# Redesigning a minibinder against a Mycetocola FadR regulator

The target was a FadR family transcriptional regulator from Mycetocola.

Target sequence: MPSTLQPAPRASLADGVATQLREALAAGTFEVGTKLPTERELTESFRVGRTTIREAVRALAAEGLLVSRQGSGVFVAASTPLASLERRLSAASLLDVLNTRFALETHAARLAAENRDDAEVEALDALLRERDTHASGSPAFVAIDFDFHRAILVASKNGVLVDVFDALASRLADAFADVVEFELSDDILAEHTEGHHGIVRAIERRDADAAGRISGEILADTIRLVSRG

Starting binder: MSEEEIEEELEKLQEEFEEALEEVKEEGADPEELMKKLFKIFKKARKLRKEAIYSPYAFLVNLLHGAVFVAFMEQFKKYRKERR

Structure prediction before any mutation:
Amino acid sequence: MPSTLQPAPRASLADGVATQLREALAAGTFEVGTKLPTERELTESFRVGRTTIREAVRALAAEGLLVSRQGSGVFVAASTPLASLERRLSAASLLDVLNTRFALETHAARLAAENRDDAEVEALDALLRERDTHASGSPAFVAIDFDFHRAILVASKNGVLVDVFDALASRLADAFADVVEFELSDDILAEHTEGHHGIVRAIERRDADAAGRISGEILADTIRLVSRG
Amino acid sequence: MSEEEIEEELEKLQEEFEEALEEVKEEGADPEELMKKLFKIFKKARKLRKEAIYSPYAFLVNLLHGAVFVAFMEQFKKYRKERR
Repeated sequence: MPSTLQPAPRASLADGVATQLREALAAGTFEVGTKLPTERELTESFRVGRTTIREAVRALAAEGLLVSRQGSGVFVAASTPLASLERRLSAASLLDVLNTRFALETHAARLAAENRDDAEVEALDALLRERDTHASGSPAFVAIDFDFHRAILVASKNGVLVDVFDALASRLADAFADVVEFELSDDILAEHTEGHHGIVRAIERRDADAAGRISGEILADTIRLVSRG
Repeated sequence: MSEEEIEEELEKLQEEFEEALEEVKEEGADPEELMKKLFKIFKKARKLRKEAIYSPYAFLVNLLHGAVFVAFMEQFKKYRKERR
């Protein structure tokens, strides 16, 4: 049985390199989605052989932190194991993401109504006013709309909800962009806009039931549109 | 799309993203122009993701898609600050 396994000297060096790279990734030294320094650059920096670098990269790839592409280099996949969960969730179906968003955001809206401060209500109003100055589906519109929904989670005062929302960020952004692309009716867009303002009014009034209901109605409508498409 | 076509498109988008990130570091970079460029890459990655759902490249495409979105949001935040 494997109780007699012993580390090889090369594996020990590779573990050291992996540890330093892991710490650099966690510190933000290399941005997610960008290319890691070349194998040659890494061998020079760490003063180890290419085989040692390759083993360290394989170890971090197995942890979901790096991805290696033949002929193109090594890319940063995640900065921490939690960001590796984000990678797995990014493969989830759009409908699964939307149903998860429904559960998180309807409850977050209720909590926001109960727990928000006045500054958070002002921030929500400001975000909607700014969003309304941009064309539906424009880059700024999508960014502000994402920030609006995130601000509701911030106002809930539950940091775990914010962290989960952030882990799903790019997939949640797809849901916003998809609604704009599939919705060509001005009437449907007007109802969604009114619904967003309705959420803010409910939160301002501290009406948790209304905040949850209105948020849920918007998300259910989105789920129906995506399901038909 | 075939798996080879998905791989080729993924490589192309990764190169576009790397170029955009280098522009972010340049003196005098315009956040509005960069956020528009990144949003364009985001939309292409989103389209590729729909094609790649069941391919061996699905995770890499989703990873690129997420990284581009984060970069896009960072440029948008700079754009908003500069307009104050």

All structures and binding outcomes here were computed predictions, not measurements.

## The central patch and its surroundings

Round 1 tried Arg49Glu, which made no real difference to predicted binding. On the binder's second helix, Arg49 had paired with target Asp174 while sitting near target Arg171. Glutamate paired with Arg171 and faced Asp174 instead, apparently trading one attraction and repulsion for another. The starting design stayed.

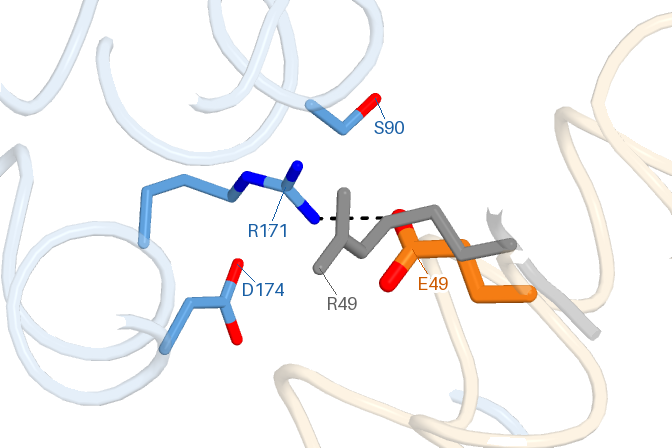
Arg49Glu beside target Arg171 and Asp174, with the old side chain gray, the new one orange and target residues blue. These views use one predicted model apiece and draw its polar contacts as dashes; the discussion ignores those that don't recur across predictions.

Round 2 tested Phe69Ile, and the prediction was a large loss of affinity. On the binder's third helix, Phe69 had rested against target Phe146, Ala169, Ser170 and Ala173. The variant could not be placed reliably, suggesting that a smaller, branched side chain could not fill this largely nonpolar patch.

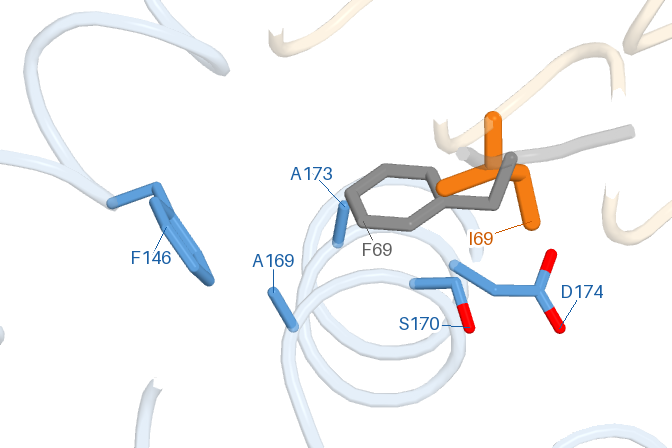
Phe69Ile with target Phe146, Ala169, Ser170 and Ala173.

Round 3's variant, Arg46Gln/Arg49Glu/Asn62Asp/Leu63Ala, was expected to bind about as tightly as the starting design, which stayed. The binder shifted, and Glu49 and Asp62 both paired with target Arg171. Possibly offsetting that, Gln46 replaced salt bridges to target Asp178 and Glu181 with one hydrogen bond to Asp178, and Ala63 lost leucine's packing on target Val32 and Ala77.

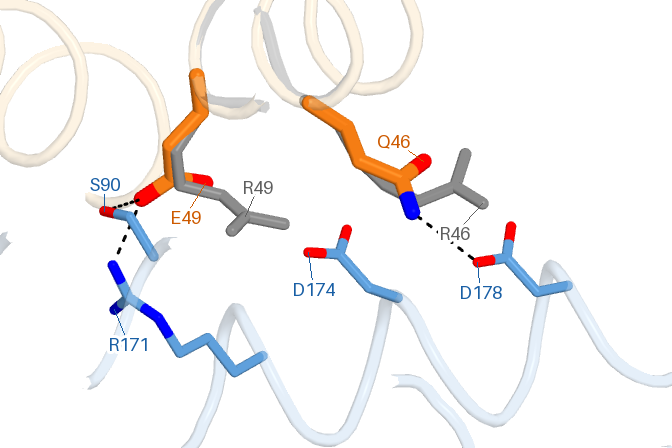
Arg46Gln and Arg49Glu near target Arg171, Asp174 and Asp178, with the old binder overlaid on the new pose.

With Leu21Ala in round 4, predicted binding was maintained, and the change was not kept. Leu21, on the binder's first helix, had only grazed target Glu31, so there was probably little to lose.

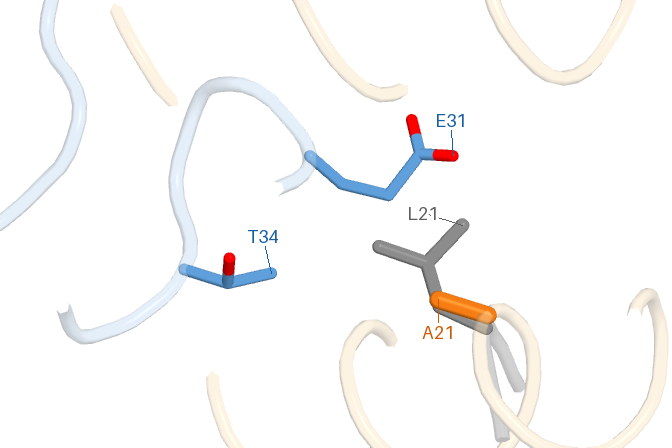
Leu21Ala near target Glu31 and Thr34.

Round 5 swapped in Arg46Glu/Arg49Ala/Gly66Val and ended with a weaker predicted binder. No trustworthy pose emerged. Removing both arginines and adding a negative charge plausibly suited target Asp174, Asp178 and Glu181 poorly, though valine's bulk near target Ser170 could also have contributed.

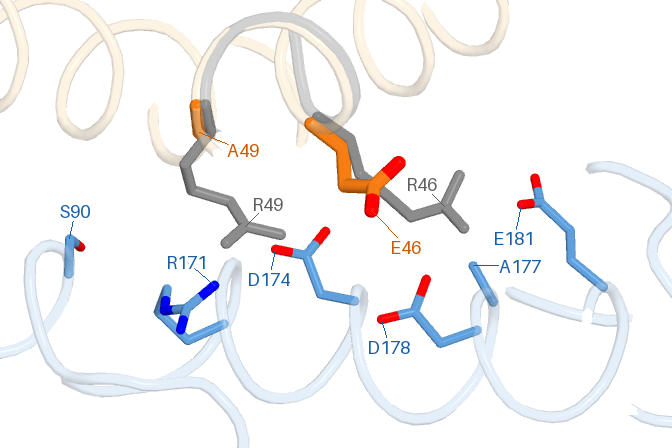
Arg46Glu and Arg49Ala near target Asp174, Asp178 and Glu181, overlaid on the earlier pose.

## The flanks of the second and third helices

In round 6, Phe42Trp/Phe59Glu/Leu60Glu improved predicted binding and became the best design so far. The binder repositioned. Where Phe42 had packed against target Ala173, the larger tryptophan also covered Val142, Asp174 and Ala177. Glu59 turned phenylalanine's packing on target Arg87 into a salt bridge, while Glu60 lost leucine's contact with target Arg69. Broader packing and charge pairing could both have helped, but neither was tested separately.

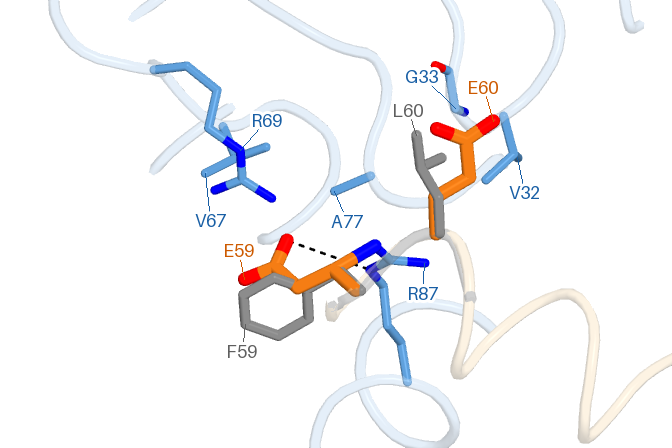
Phe59Glu and Leu60Glu near target Arg69 and Arg87, with the old binder overlaid on the new pose.

Round 7 tested Phe39Tyr, with a predicted gain of affinity, and it was carried forward. The ring, on the binder's second helix, still lay against target Pro139 and Val142, and its new hydroxyl allowed a hydrogen bond to target Glu181. Tyrosine likely suited a spot where nonpolar surface bordered an acidic group.

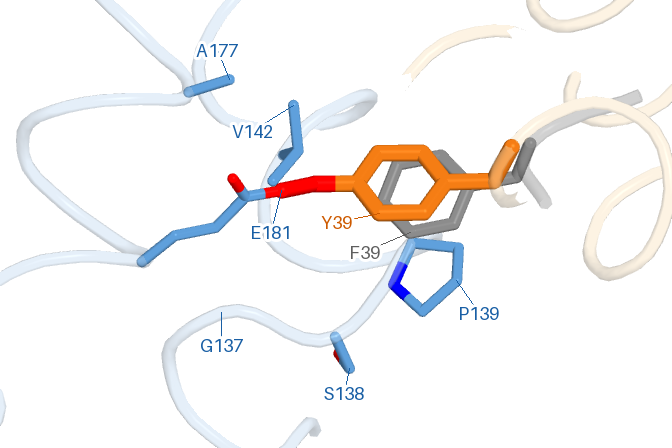
Phe39Tyr with target Pro139, Val142 and Glu181.

Round 8's lone change, Phe76Glu, was modelled to bind more tightly than the best design so far and was kept. Glutamate retained the packing on target Ala140, Ala143 and Ile144, yet put a negative charge near target Asp147, so its own contacts did not explain the gain. The effect may have been indirect: binder Arg80 switched its salt bridge from target Glu130 to Asp147, and binder Arg83 paired with Glu130.

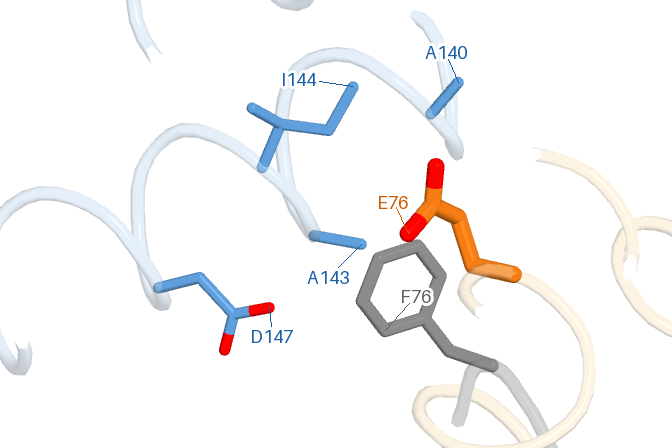
Phe76Glu with target Ala140, Ala143, Ile144 and Asp147.

With Arg46Lys/Glu76Val/Arg83Tyr in round 9, predicted binding was sharply reduced, and the set was dropped. Arg46 had formed salt bridges with target Asp174, Asp178 and Glu181, whereas lysine kept only the one to Asp178. Val76 reached just target Ala143, and Tyr83 lost arginine's hold on target Glu130 and His134. Any of these losses could have mattered.

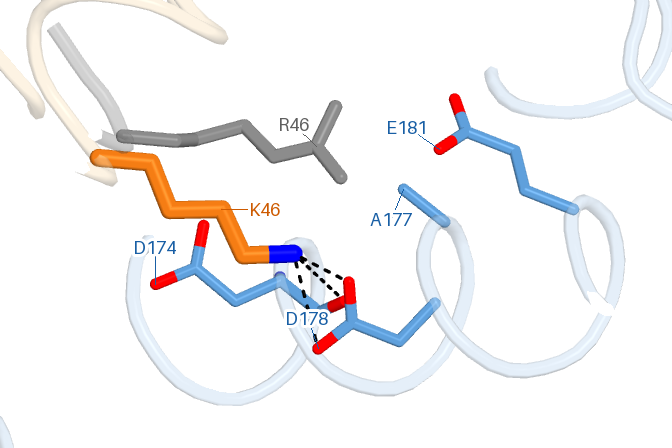
Arg46Lys among target Asp174, Asp178 and Glu181.

## The middle and ends of the interface

Round 10 swapped in Gly66Arg, leaving a binder predicted to behave much like the best design so far, which stayed. Glycine had only brushed target Ser170, while arginine reached target Glu86. The new salt bridge perhaps only repaid the cost of ordering and desolvating a long side chain.

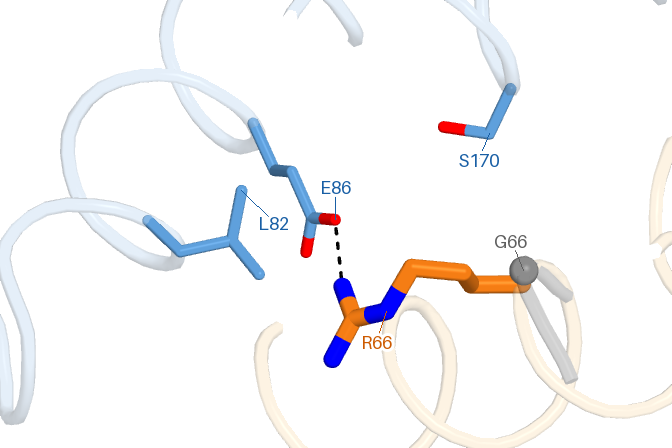
Gly66Arg with target Glu86 and Ser170.

In round 11, Lys43Tyr/Glu59Leu/Glu76Ala/Lys77Thr made predicted binding worse and was set aside. By now binder Glu59 had settled against target Ser79 and Ala83, hydrogen bonding to the serine, and leucine lost both contacts. Ala76 gave up most of glutamate's packing. These seemed likelier causes than binder positions 43 and 77, which hardly met the target before or after.

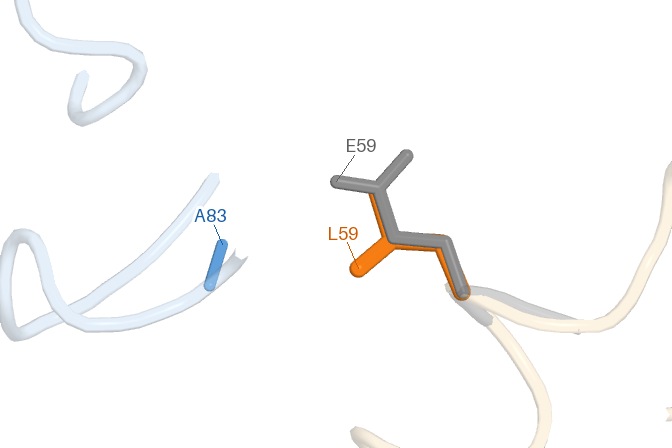
Glu59Leu near target Ala83, with the old binder overlaid on the new pose.

Round 12 tested Ile53Phe/Phe69Leu/Phe72Lys, with a large predicted loss of affinity and no dependable pose. Ile53 had packed against target Ser90 and Ala91, Phe69 against target Phe146 and Ala173, and Phe72 against target Pro139 and Ala143. Losing the ring at 69 echoed round 2, but a charge at 72 or extra bulk at 53 could also have hurt.

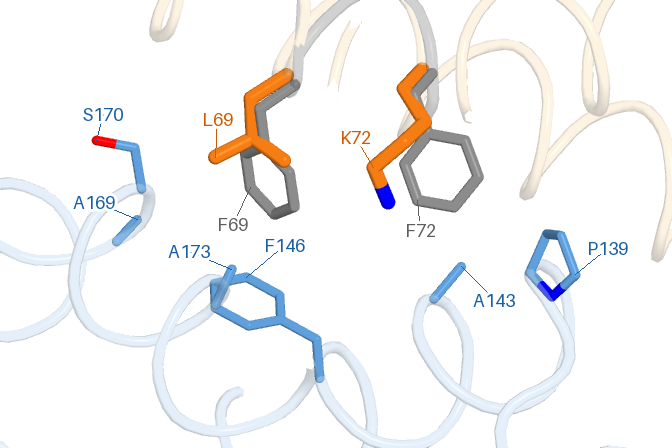
Phe69Leu and Phe72Lys near target Pro139, Ala143, Phe146 and Ala173, overlaid on the earlier pose.

Round 13's Glu26Lys/Tyr39Phe/Trp42Phe variant was expected to bind far less tightly than the best design so far. Binder position 26, in a loop, had no lasting target contact either way. Phe39 lost the hydrogen bond to target Glu181, and Phe42 only skimmed the surface around target Ala173. This agreed with rounds 6 and 7, and tyrosine and tryptophan stayed.

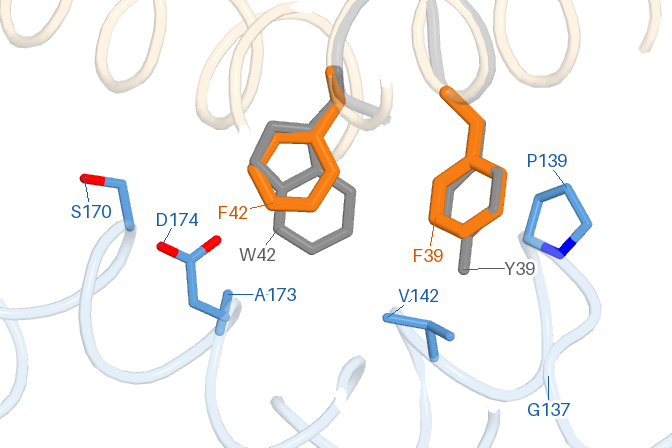
Tyr39Phe and Trp42Phe near target Pro139, Val142 and Ala173, with the old binder overlaid on the new pose.

## The rim around target Pro139, His134 and Asp147

With Lys36Tyr/Pro56Arg/Lys77Arg/Tyr79Trp in round 14, predicted binding was enhanced, and all four were carried forward. The old residues had made little or no target contact. Now Tyr36 lay against target Pro139, Arg77 formed a salt bridge with target Asp147, and Trp79 packed against target His134. Arg56, in a loop, remained at the fringe of target Val32. Extending the rim probably helped, though no single change could be credited.

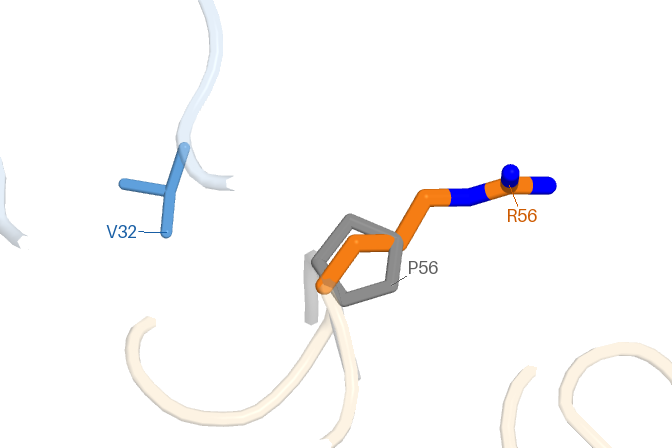
Pro56Arg beside target Val32.

Round 15 swapped in Lys50Glu/Arg77Lys/Arg83His, giving a weaker predicted binder that was not kept. Lys77 preserved the salt bridge to target Asp147, and Glu50 lost only a faint contact with target Asp178. The clearest loss was at binder position 83, where the shorter, mostly neutral histidine no longer engaged target Glu130 or His134.

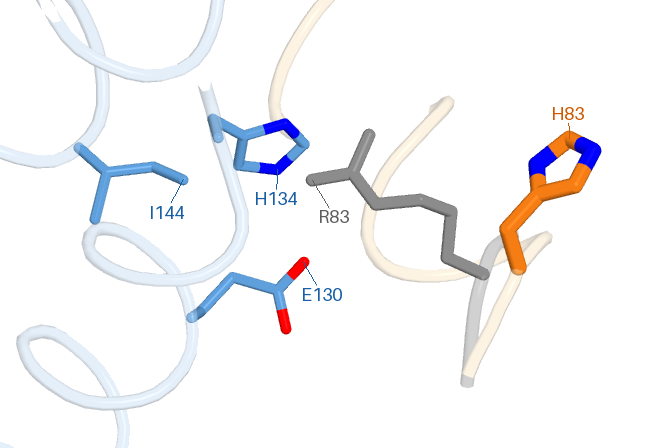
Arg83His near target Glu130 and His134.

In round 16, Arg84Ser left predicted binding essentially unchanged and was not adopted. The binder's terminal arginine had scarcely reached target Glu130, and serine made no lasting contact, so this charge appeared dispensable.

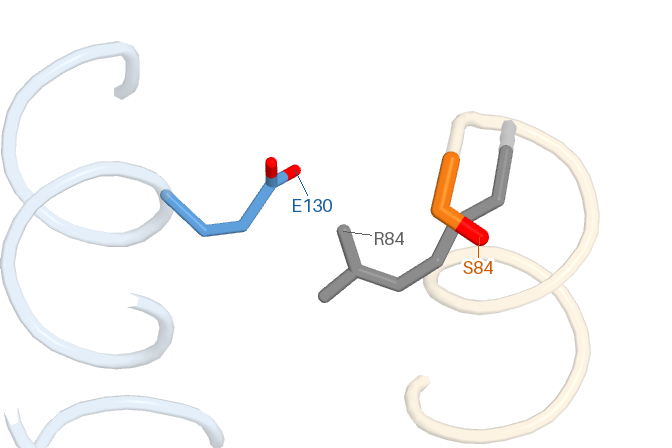
Arg84Ser near target Glu130.

Round 17 tested Tyr39Arg/Glu76Ser/Arg80Leu, and the prediction was a steep loss of affinity. Arg39 still packed against target Pro139 and Val142 and formed a salt bridge with target Glu181, so its contacts showed no obvious penalty. Ser76 lost nearly all of glutamate's packing, and Leu80 gained contact with target Ile144 but gave up the salt bridge to target Asp147. Those losses may have dominated.

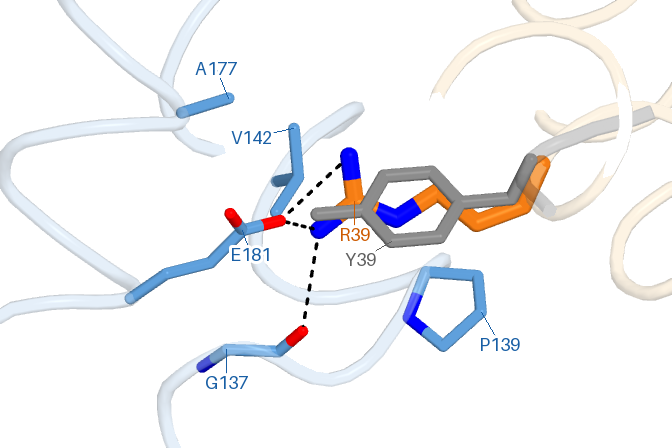
Tyr39Arg with target Gly137, Pro139, Val142 and Glu181.

## What this target wants from a binder

The best design overall came from round 14 and was predicted, with a confident interface, to bind far better than the start. It carried Lys36Tyr/Phe39Tyr/Phe42Trp/Pro56Arg/Phe59Glu/Leu60Glu/Phe76Glu/Lys77Arg/Tyr79Trp.

Final binder: MSEEEIEEELEKLQEEFEEALEEVKEEGADPEELMYKLYKIWKKARKLRKEAIYSRYAEEVNLLHGAVFVAFMEQERKWRKERR

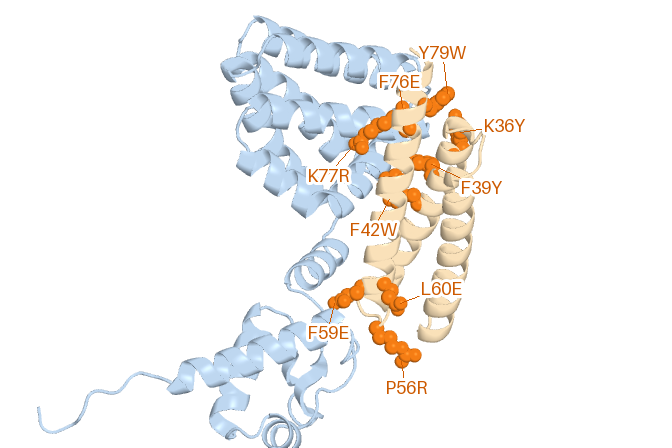
The final complex, with the target pale blue, the binder pale orange and side chains that differ from the start as orange spheres.

The predictions favored aromatic binder residues over the target's nonpolar surface: Phe69 on Phe146 and Ala173, Trp42 on Val142, Ala173 and Ala177, and Phe72 on Pro139 and Ala143. Binder Tyr39 added a hydrogen bond to target Glu181, and binder Tyr36 and Trp79 extended the rim.

They also favored arginines facing the target's acidic groups: binder Arg46 toward Asp174, Asp178 and Glu181, Arg77 and Arg80 toward Asp147, and Arg83 toward Glu130. Glutamate was preferred at binder position 59, beside target Ser79, and at 76, for less obvious reasons.

The predictions argued against losing the ring at binder position 69, shrinking 42 or 76, and replacing the arginines at 80 and 83, although only Phe69Ile isolated such a loss. An extra salt bridge alone, as at position 66, did not guarantee better predicted binding.